# A helical minibinder against competence protein TfoX

The starting design is a 73-residue helical minibinder directed at competence protein TfoX from Pseudomonadota. All structures and binding effects described here are computed, and none has been measured.

Target sequence, possibly a single domain of the protein: MDNEAIEEMFEAVSPISIRKMFGGKGIYRDGVIFALELRDEILLKADAETAPLFSAAGARQWTYEGKKGKPVLMPYWSVPDAALDDPDEMAKWARLACEAGFRTAKT

Starting binder sequence: MSRVEELLELLEKAKNSKEAAKEFMRNFKEYYGKDKELYNEVRDNFDPDSDLYPYTIGEVKDILEELLEEEQQ

In silico complex, binder last:
């Protein structure tokens, strides 16, 4: 996914910064990461408050599996399908992701 | 033990030790600091305080394993 598409998707939380990371891109606001782009998929930051909302919306949690086969649950979730074609829904989830990012950065 | 094997050992310790993470970066810079693309990518992503650090460790390990294979050719 190119940077213009990412900036358009996250217009409701503009301005954003995009940084190259291993396997994709990190998406930041005010120096705090709140989303990722990996293999053309957007993943949104969640914490204990918001992860249940992503789960209830049918989103998938990013799980990383190393060579030892042990899964690592990452605090990032797929964009709920309803938001992919609804800009108001996308804005809601983007704001929740930014809030989770800012809460996590305080710790 | 080779330079790459040393770095892999430090990388494993870095999962639970900020001191090992700092030693990893010092040794990685010494060994690969002139490879600007590789060094900058590792440095910019190697943050033990980031919630991405488990993923970053895995990516760096894959890079080091490729380097180790090249040493054995």
């Amino acid at each position: 996914m190119d940077n213009e598409a990412i900036e358009e998707m996250f217009e409701a939380v503009s301005p954003i910064s995009i940084r190259k990371m291993f396997g994709g891109k990190g998406i930041y606001r005010d120096g705090v990461i709140f989303a990722l782009e990996l293999r053309d998929e957007i993943l949104l930051k969640a914490d204990a408050e918001t992860a249940p909302l992503f789960s209830a919306a049918g989103a998938r949690q990013w799980t990383y599996e190393g060579k030892k086969g042990k899964p690592v649950l990452m605090p990032y979730w797929s964009v709920p399908d309803a938001a992919l074609d609804d800009p108001d829904e996308m804005a809601k989830w983007a704001r929740l992701a930014c809030e989770a990012g800012f809460r996590t950065a305080k710790t | 033990m080779s330079r790459v094997e040393e770095l892999l050992e430090l990388l494993e310790k870095a999962k639970n030790s900020k001191e090992a993470a700092k030693e990893f970066m010092r040794n990685f810079k010494e060994y690969y600091g002139k490879d600007k693309e590789l060094y900058n990518e590792v440095r910019d992503n190697f943050d033990p305080d980031s919630d991405l650090y488990p993923y970053t460790i895995g990516e760096v390990k894959d890079i080091l394993e490729e380097l180790l294979e090249e040493e054995q050719q």

The binder meets the target with helix 3, helix 4 and the loop between them. Binder residues E41, N45, T56, E59 and V60 gather around F22, an aromatic side chain on a target loop. Binder Y55 lies against the target's M21, F22, W62 and Y64 and hydrogen-bonds to the F22 backbone, while binder L52 rests on the target's M21, L36 and Y76. In the connecting loop, binder D51 forms a salt bridge with target K45, hydrogen-bonds to target Y76 and touches target P75.

Each mutant is built on and compared with the template, meaning the best design up to that point. Mutations always refer to the binder.

## Helix 4 and the neighbouring helices

E59K gives a predicted gain and becomes the template. Both glutamate and lysine lie against target F22 from helix 4, and binder P54 picks up a contact with target V72. The lysine sits near target R39, a pairing of like charges, so simple electrostatics does not account for the result. Its longer hydrocarbon stem may make a better partner for the F22 ring.

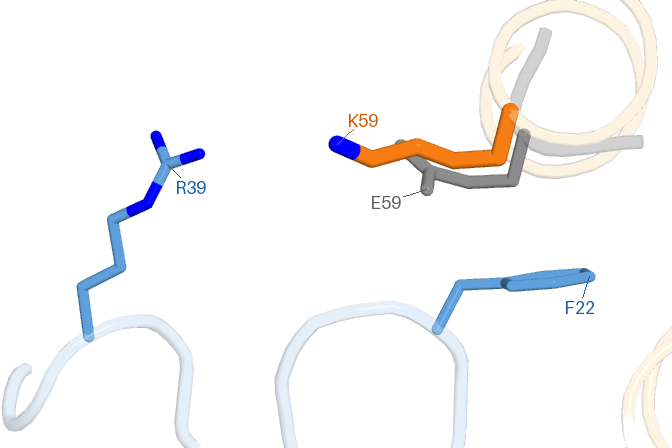
E59K beside target F22 and R39, with the old side chain in gray, the new one in orange and target residues in blue. Each close-up shows one of several predicted models, with close polar atoms joined by dashes; the text goes by what most predictions agree on, which may be fewer bonds.

N45V+Y55N ranks far lower, and the template stays. N45, on helix 3, originally touches target M21 and F22, and Y55 spans those two residues and the target's W62 and Y64. The mutant cannot be placed reliably on the target, so its contacts are unknown. Asparagine is probably too small and polar to stand in for the tyrosine ring, although the valine may share the blame.

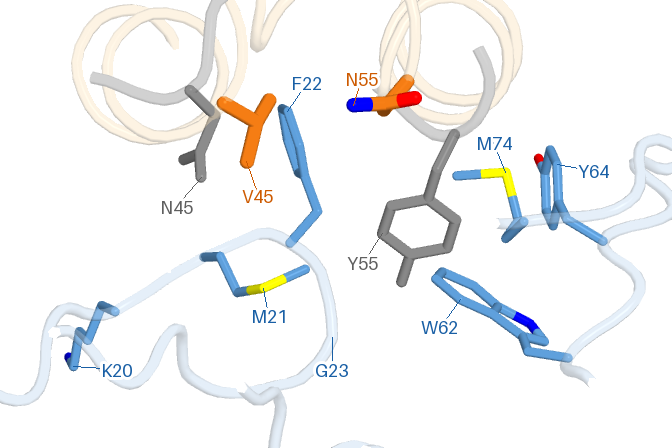
N45V+Y55N laid onto the earlier design's pose, with target residues including M21, F22, W62 and Y64.

N16T leaves the ranking essentially unchanged and is not kept. The position is on helix 1, where neither of these small polar side chains makes a lasting contact with the target.

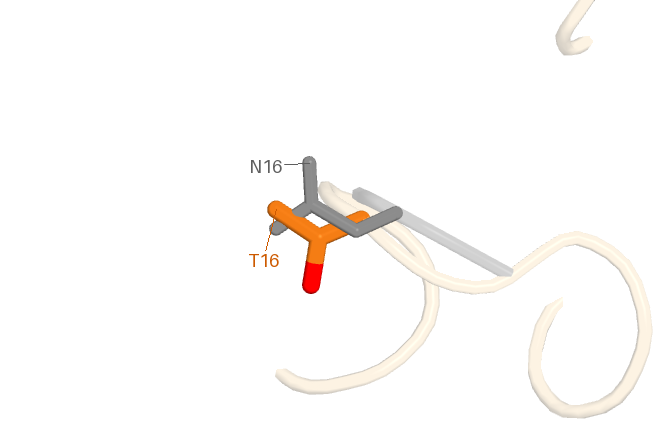
N16T, with no target residue near enough to be drawn.

Y55V+T56W brings a large predicted loss and is dropped. V55 still reaches target W62 and Y64 and touches M74, but it gives up M21, F22 and the backbone hydrogen bond. W56 covers target M21 and F22, where threonine touches only F22. Binder P54 also leaves target V72, and binder K59 is no longer close to target R39. A large ring at 56 apparently cannot replace the one at 55, though the effects of the two mutations cannot be separated.

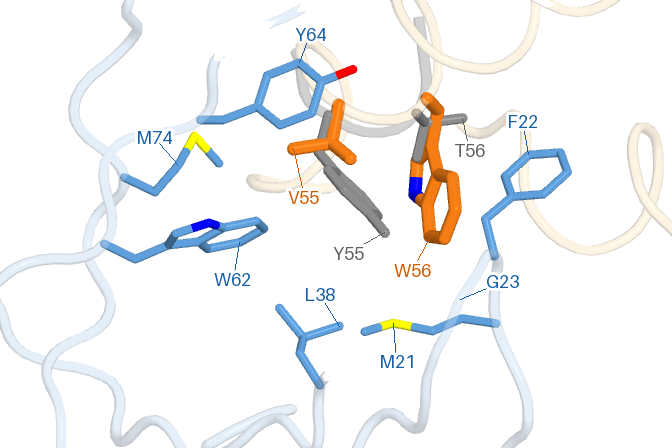
Y55V+T56W among target residues including M21, F22, W62, Y64 and M74.

By the score, P54S+K59E is far inferior to the template. Proline near the start of helix 4 sits against target V72 and M74, whereas serine only grazes target Y64 and V72. E59 keeps the F22 contact, and target K67 trades binder D62 for binder K61 as its partner. Losing proline's nonpolar ring plausibly hurts, but this mutant also undoes the favorable E59K.

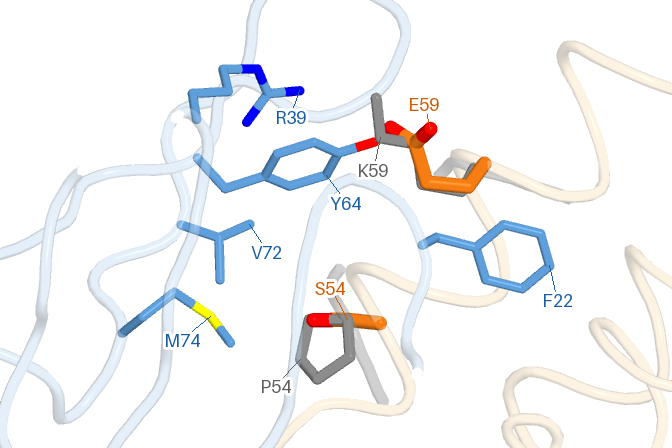
P54S+K59E with target F22, R39, Y64, V72 and M74.

V60I ranks level with the template and is set aside. Valine and isoleucine both lean on target F22 from helix 4, and the extra carbon makes no evident difference here.

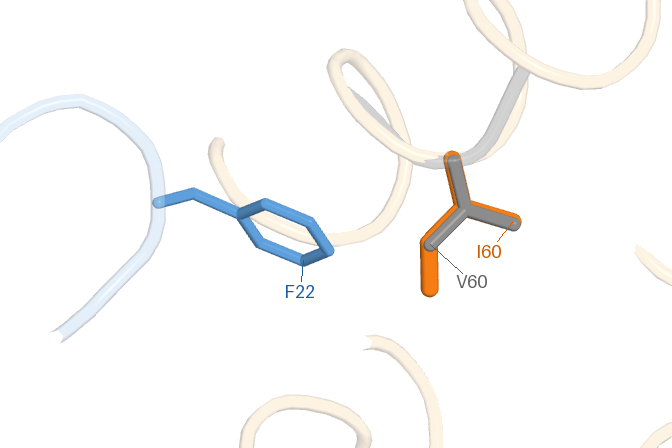
V60I next to target F22.

## Position 55 and the connecting loop

Y55Q+I63S is expected to be a much weaker binder and is not carried forward. It removes the tyrosine ring together with I63, which only brushes target F22 from further along helix 4. No dependable pose emerges. Glutamine can form hydrogen bonds but has no broad, flat face for the target's aromatic residues. Position 55 is the likelier cause, given its wider contacts, but it is not tested alone.

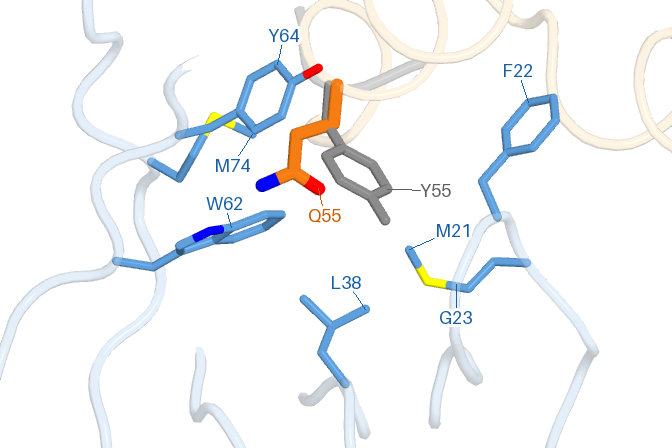
Y55Q laid onto the earlier design's pose, with target residues including M21, F22, W62 and Y64.

For D51R+Y55F the predicted loss is large, and the template is retained. Here too the binder's position is uncertain. Arginine puts a positive charge where aspartate pairs with target K45, while phenylalanine keeps the ring at 55 but lacks the hydroxyl available for hydrogen bonding. This pair does not show whether phenylalanine alone would be tolerated.

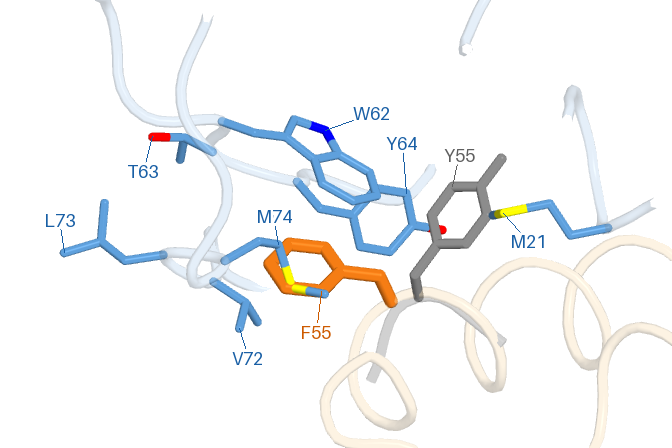
Y55F laid onto the earlier design's pose, with target residues including M21, W62, Y64 and M74.

D51Y ranks far lower and is discarded. In the template, this loop aspartate bridges to target K45, hydrogen-bonds to target Y76 and fits against P75 and Y76. With tyrosine, the binder has no well-defined place on the target. This single mutation suggests that the site needs a compact, negatively charged group, which both tyrosine and arginine fail to supply.

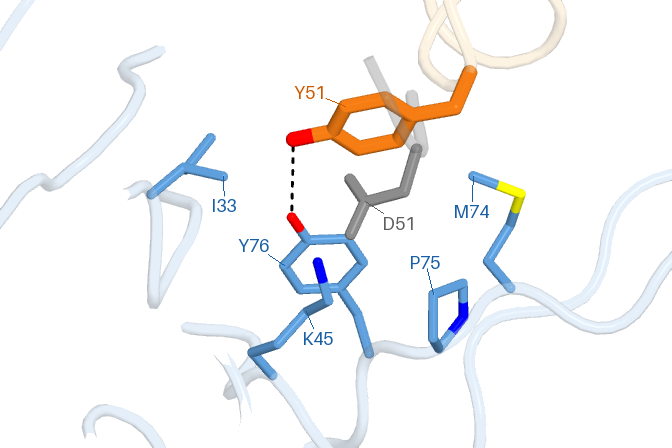
D51Y with target I33, K45, M74, P75 and Y76.

## Around target F22

E41R is far inferior by the score and is not kept. From helix 3, arginine touches target F22 just as glutamate does, while binder L52 loses its contact with target W62. These small differences do not explain so large a drop. One possibility is that a long cation is unwelcome near the target's K20.

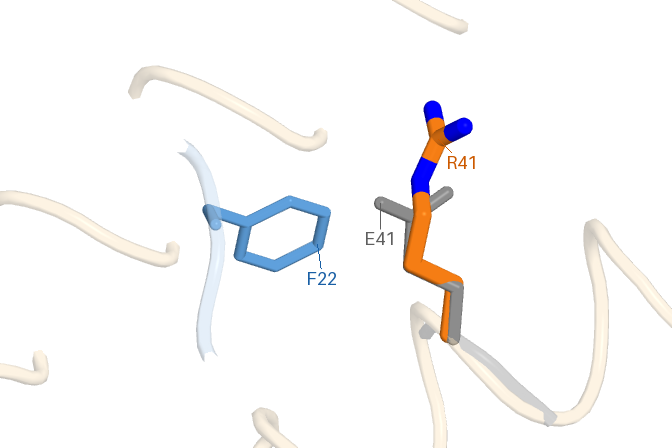
E41R beside target F22.

T56V is expected to be a stronger binder and takes over as the template. Both residues press on target F22 from helix 4 and have nearly the same shape, but valine carries a methyl in place of the hydroxyl. A compact, wholly nonpolar side chain probably suits the ring better. The gain comes even though binder Y55 no longer packs against F22.

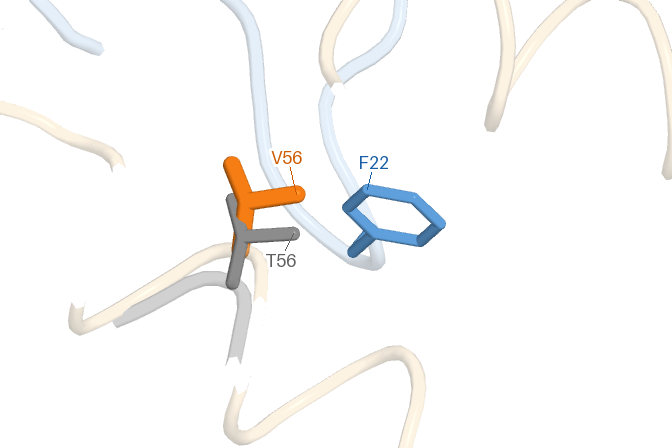
T56V against target F22.

K59E, made on this new template, gives a predicted loss, so lysine stays. Glutamate keeps the F22 contact, removes the like-charge pairing with target R39 and adds hydrogen bonds to target Y64, one involving backbone. These changes look favorable and leave the outcome unexplained, though it agrees with the earlier preference for lysine.

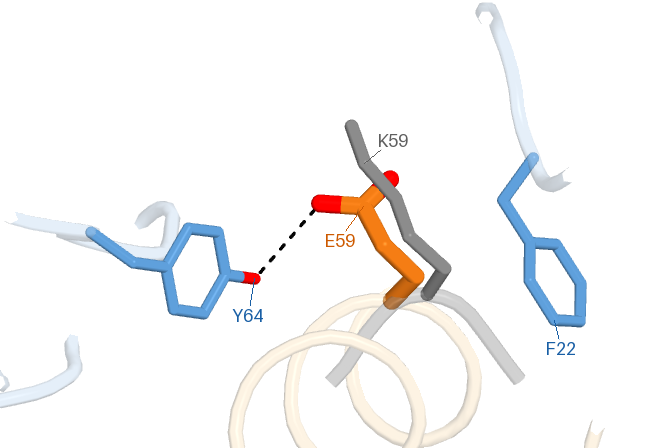
K59E with target F22 and Y64.

V60I+K61E ranks higher and becomes the template. I60 lies on target F22 as valine does, and neither lysine nor glutamate at 61 holds a steady target contact. An acid there might suit the target's nearby K67 and K68 at longer range. V60I alone is neutral on an earlier template, which hints at a role for K61E, but that template lacks V56 and K61E is never tried alone.

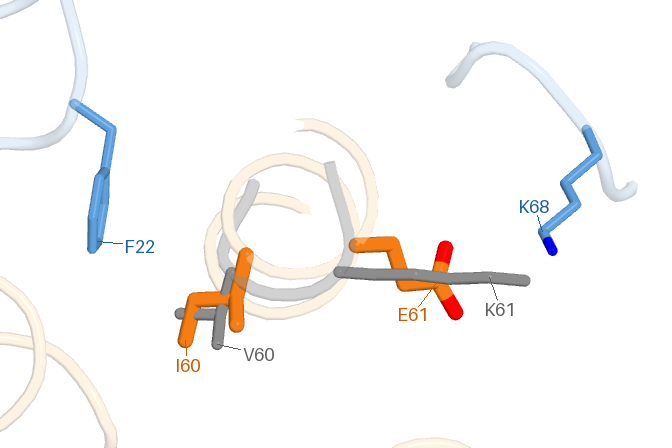
V60I+K61E with target F22 and K68.

## Along helix 4 and onto helix 2

Q72R produces no appreciable predicted change and is left out. At the C-terminal end of helix 4, neither residue engages the target, so the added charge has no apparent partner.

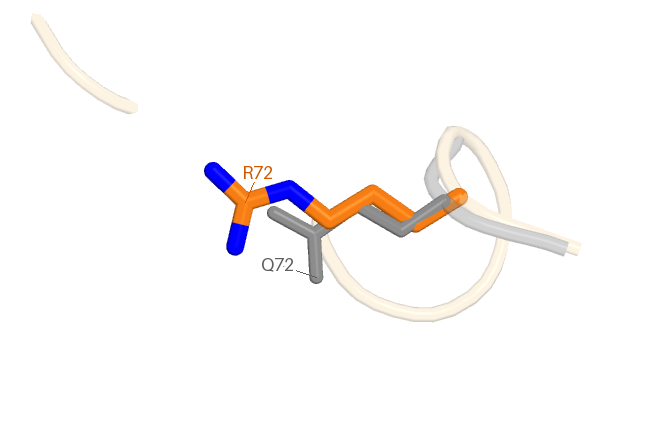
Q72R, with no target residue within drawing range.

K59E on the template carrying I60 and E61 is inferior by the score, and lysine is retained. Glutamate again touches target F22, hydrogen-bonds to target Y64 and avoids the like charge near target R39. The contacts offer no clear reason, but the preference for lysine holds in different backgrounds.

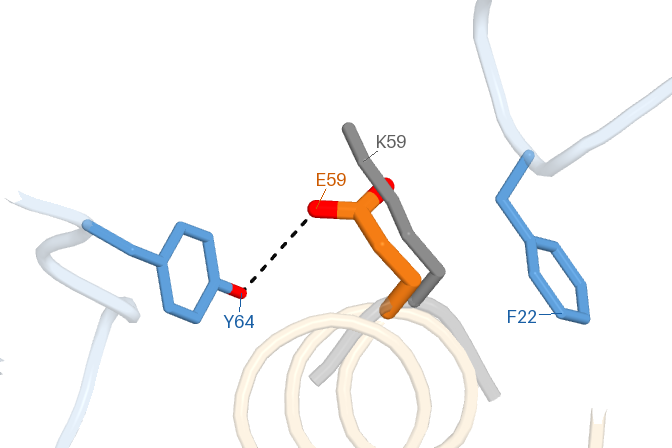
K59E alongside target F22 and Y64.

L67F is on a par with the template by the score and is not adopted. This helix 4 position stays clear of the target with either hydrophobic side chain.

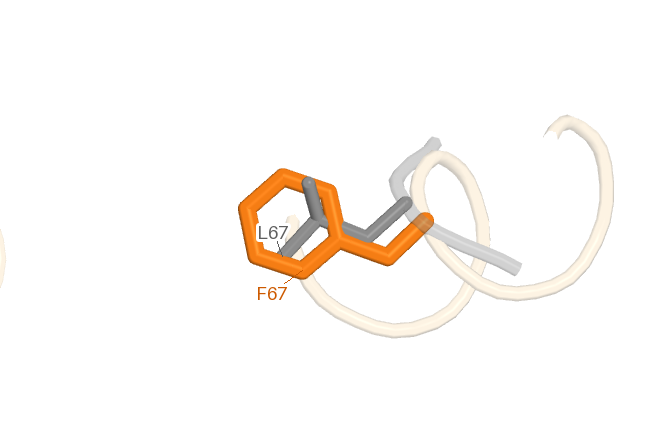
L67F, with no target residue close enough to show.

Y32F ranks about the same, so tyrosine remains. Neither ring makes a persistent target contact from helix 2, and removing the hydroxyl has no evident effect.

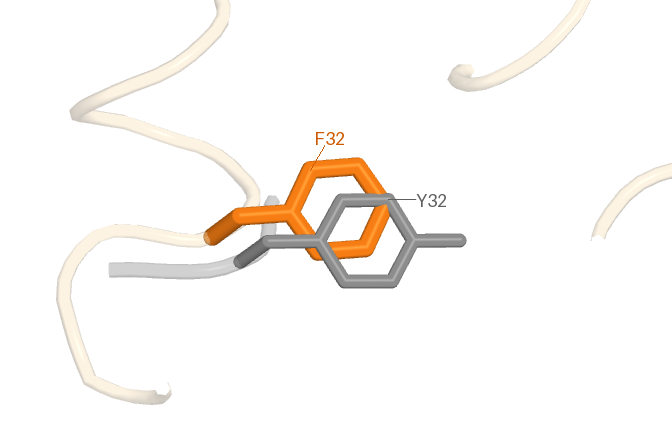
Y32F, with no target residue nearby to draw.

## The resulting complex

The best design carries T56V+E59K+V60I+K61E. It ranks far higher than the starting design, and its interface is predicted with confidence.

Final binder sequence: MSRVEELLELLEKAKNSKEAAKEFMRNFKEYYGKDKELYNEVRDNFDPDSDLYPYVIGKIEDILEELLEEEQQ

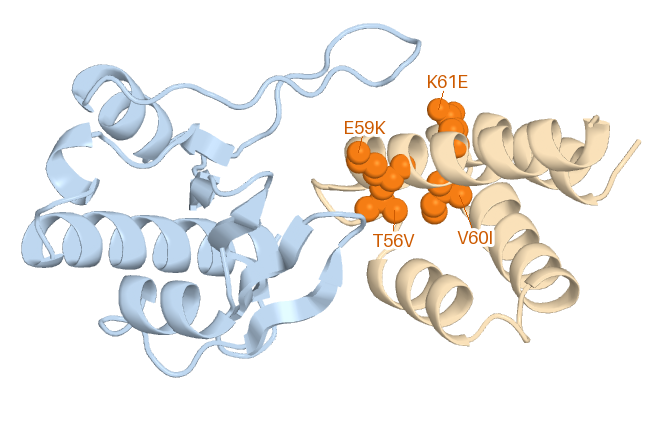
The whole final complex, with the target in pale blue, the binder in pale orange and the side chains that differ from the start as orange spheres.

## What TfoX wants from a binder

The predictions favor enclosing target F22 between two helices, using binder positions 41, 42, 45, 56, 59, 60 and 63. Position 56 does best with a compact nonpolar valine, and position 60 accepts valine or isoleucine. Lysine is preferred to glutamate at 59 despite target R39, whereas glutamate is strongly preferred to arginine at 41. In the final model, binder E41 and N45 also hydrogen-bond to the target backbone at F22 and K20, respectively.

Beside this cluster, the predictions favor a small acid at binder position 51 for target K45 and Y76, and tyrosine at 55 for target M21, W62, Y64 and the F22 backbone. Every replacement of Y55 fares much worse, though always alongside a second mutation. Binder L52, which is never varied, and P54 complete the nonpolar surface. At the edge, binder D62 touches target K67 and binder E65 forms a salt bridge with target K68.

The modelled results argue against bulky or positive residues at 51, arginine at 41, glutamate at 59 and, less certainly, losing the rings at 54 and 55. The mutations tried at 16, 32, 67 and 72, all out of contact with the target, make little predicted difference.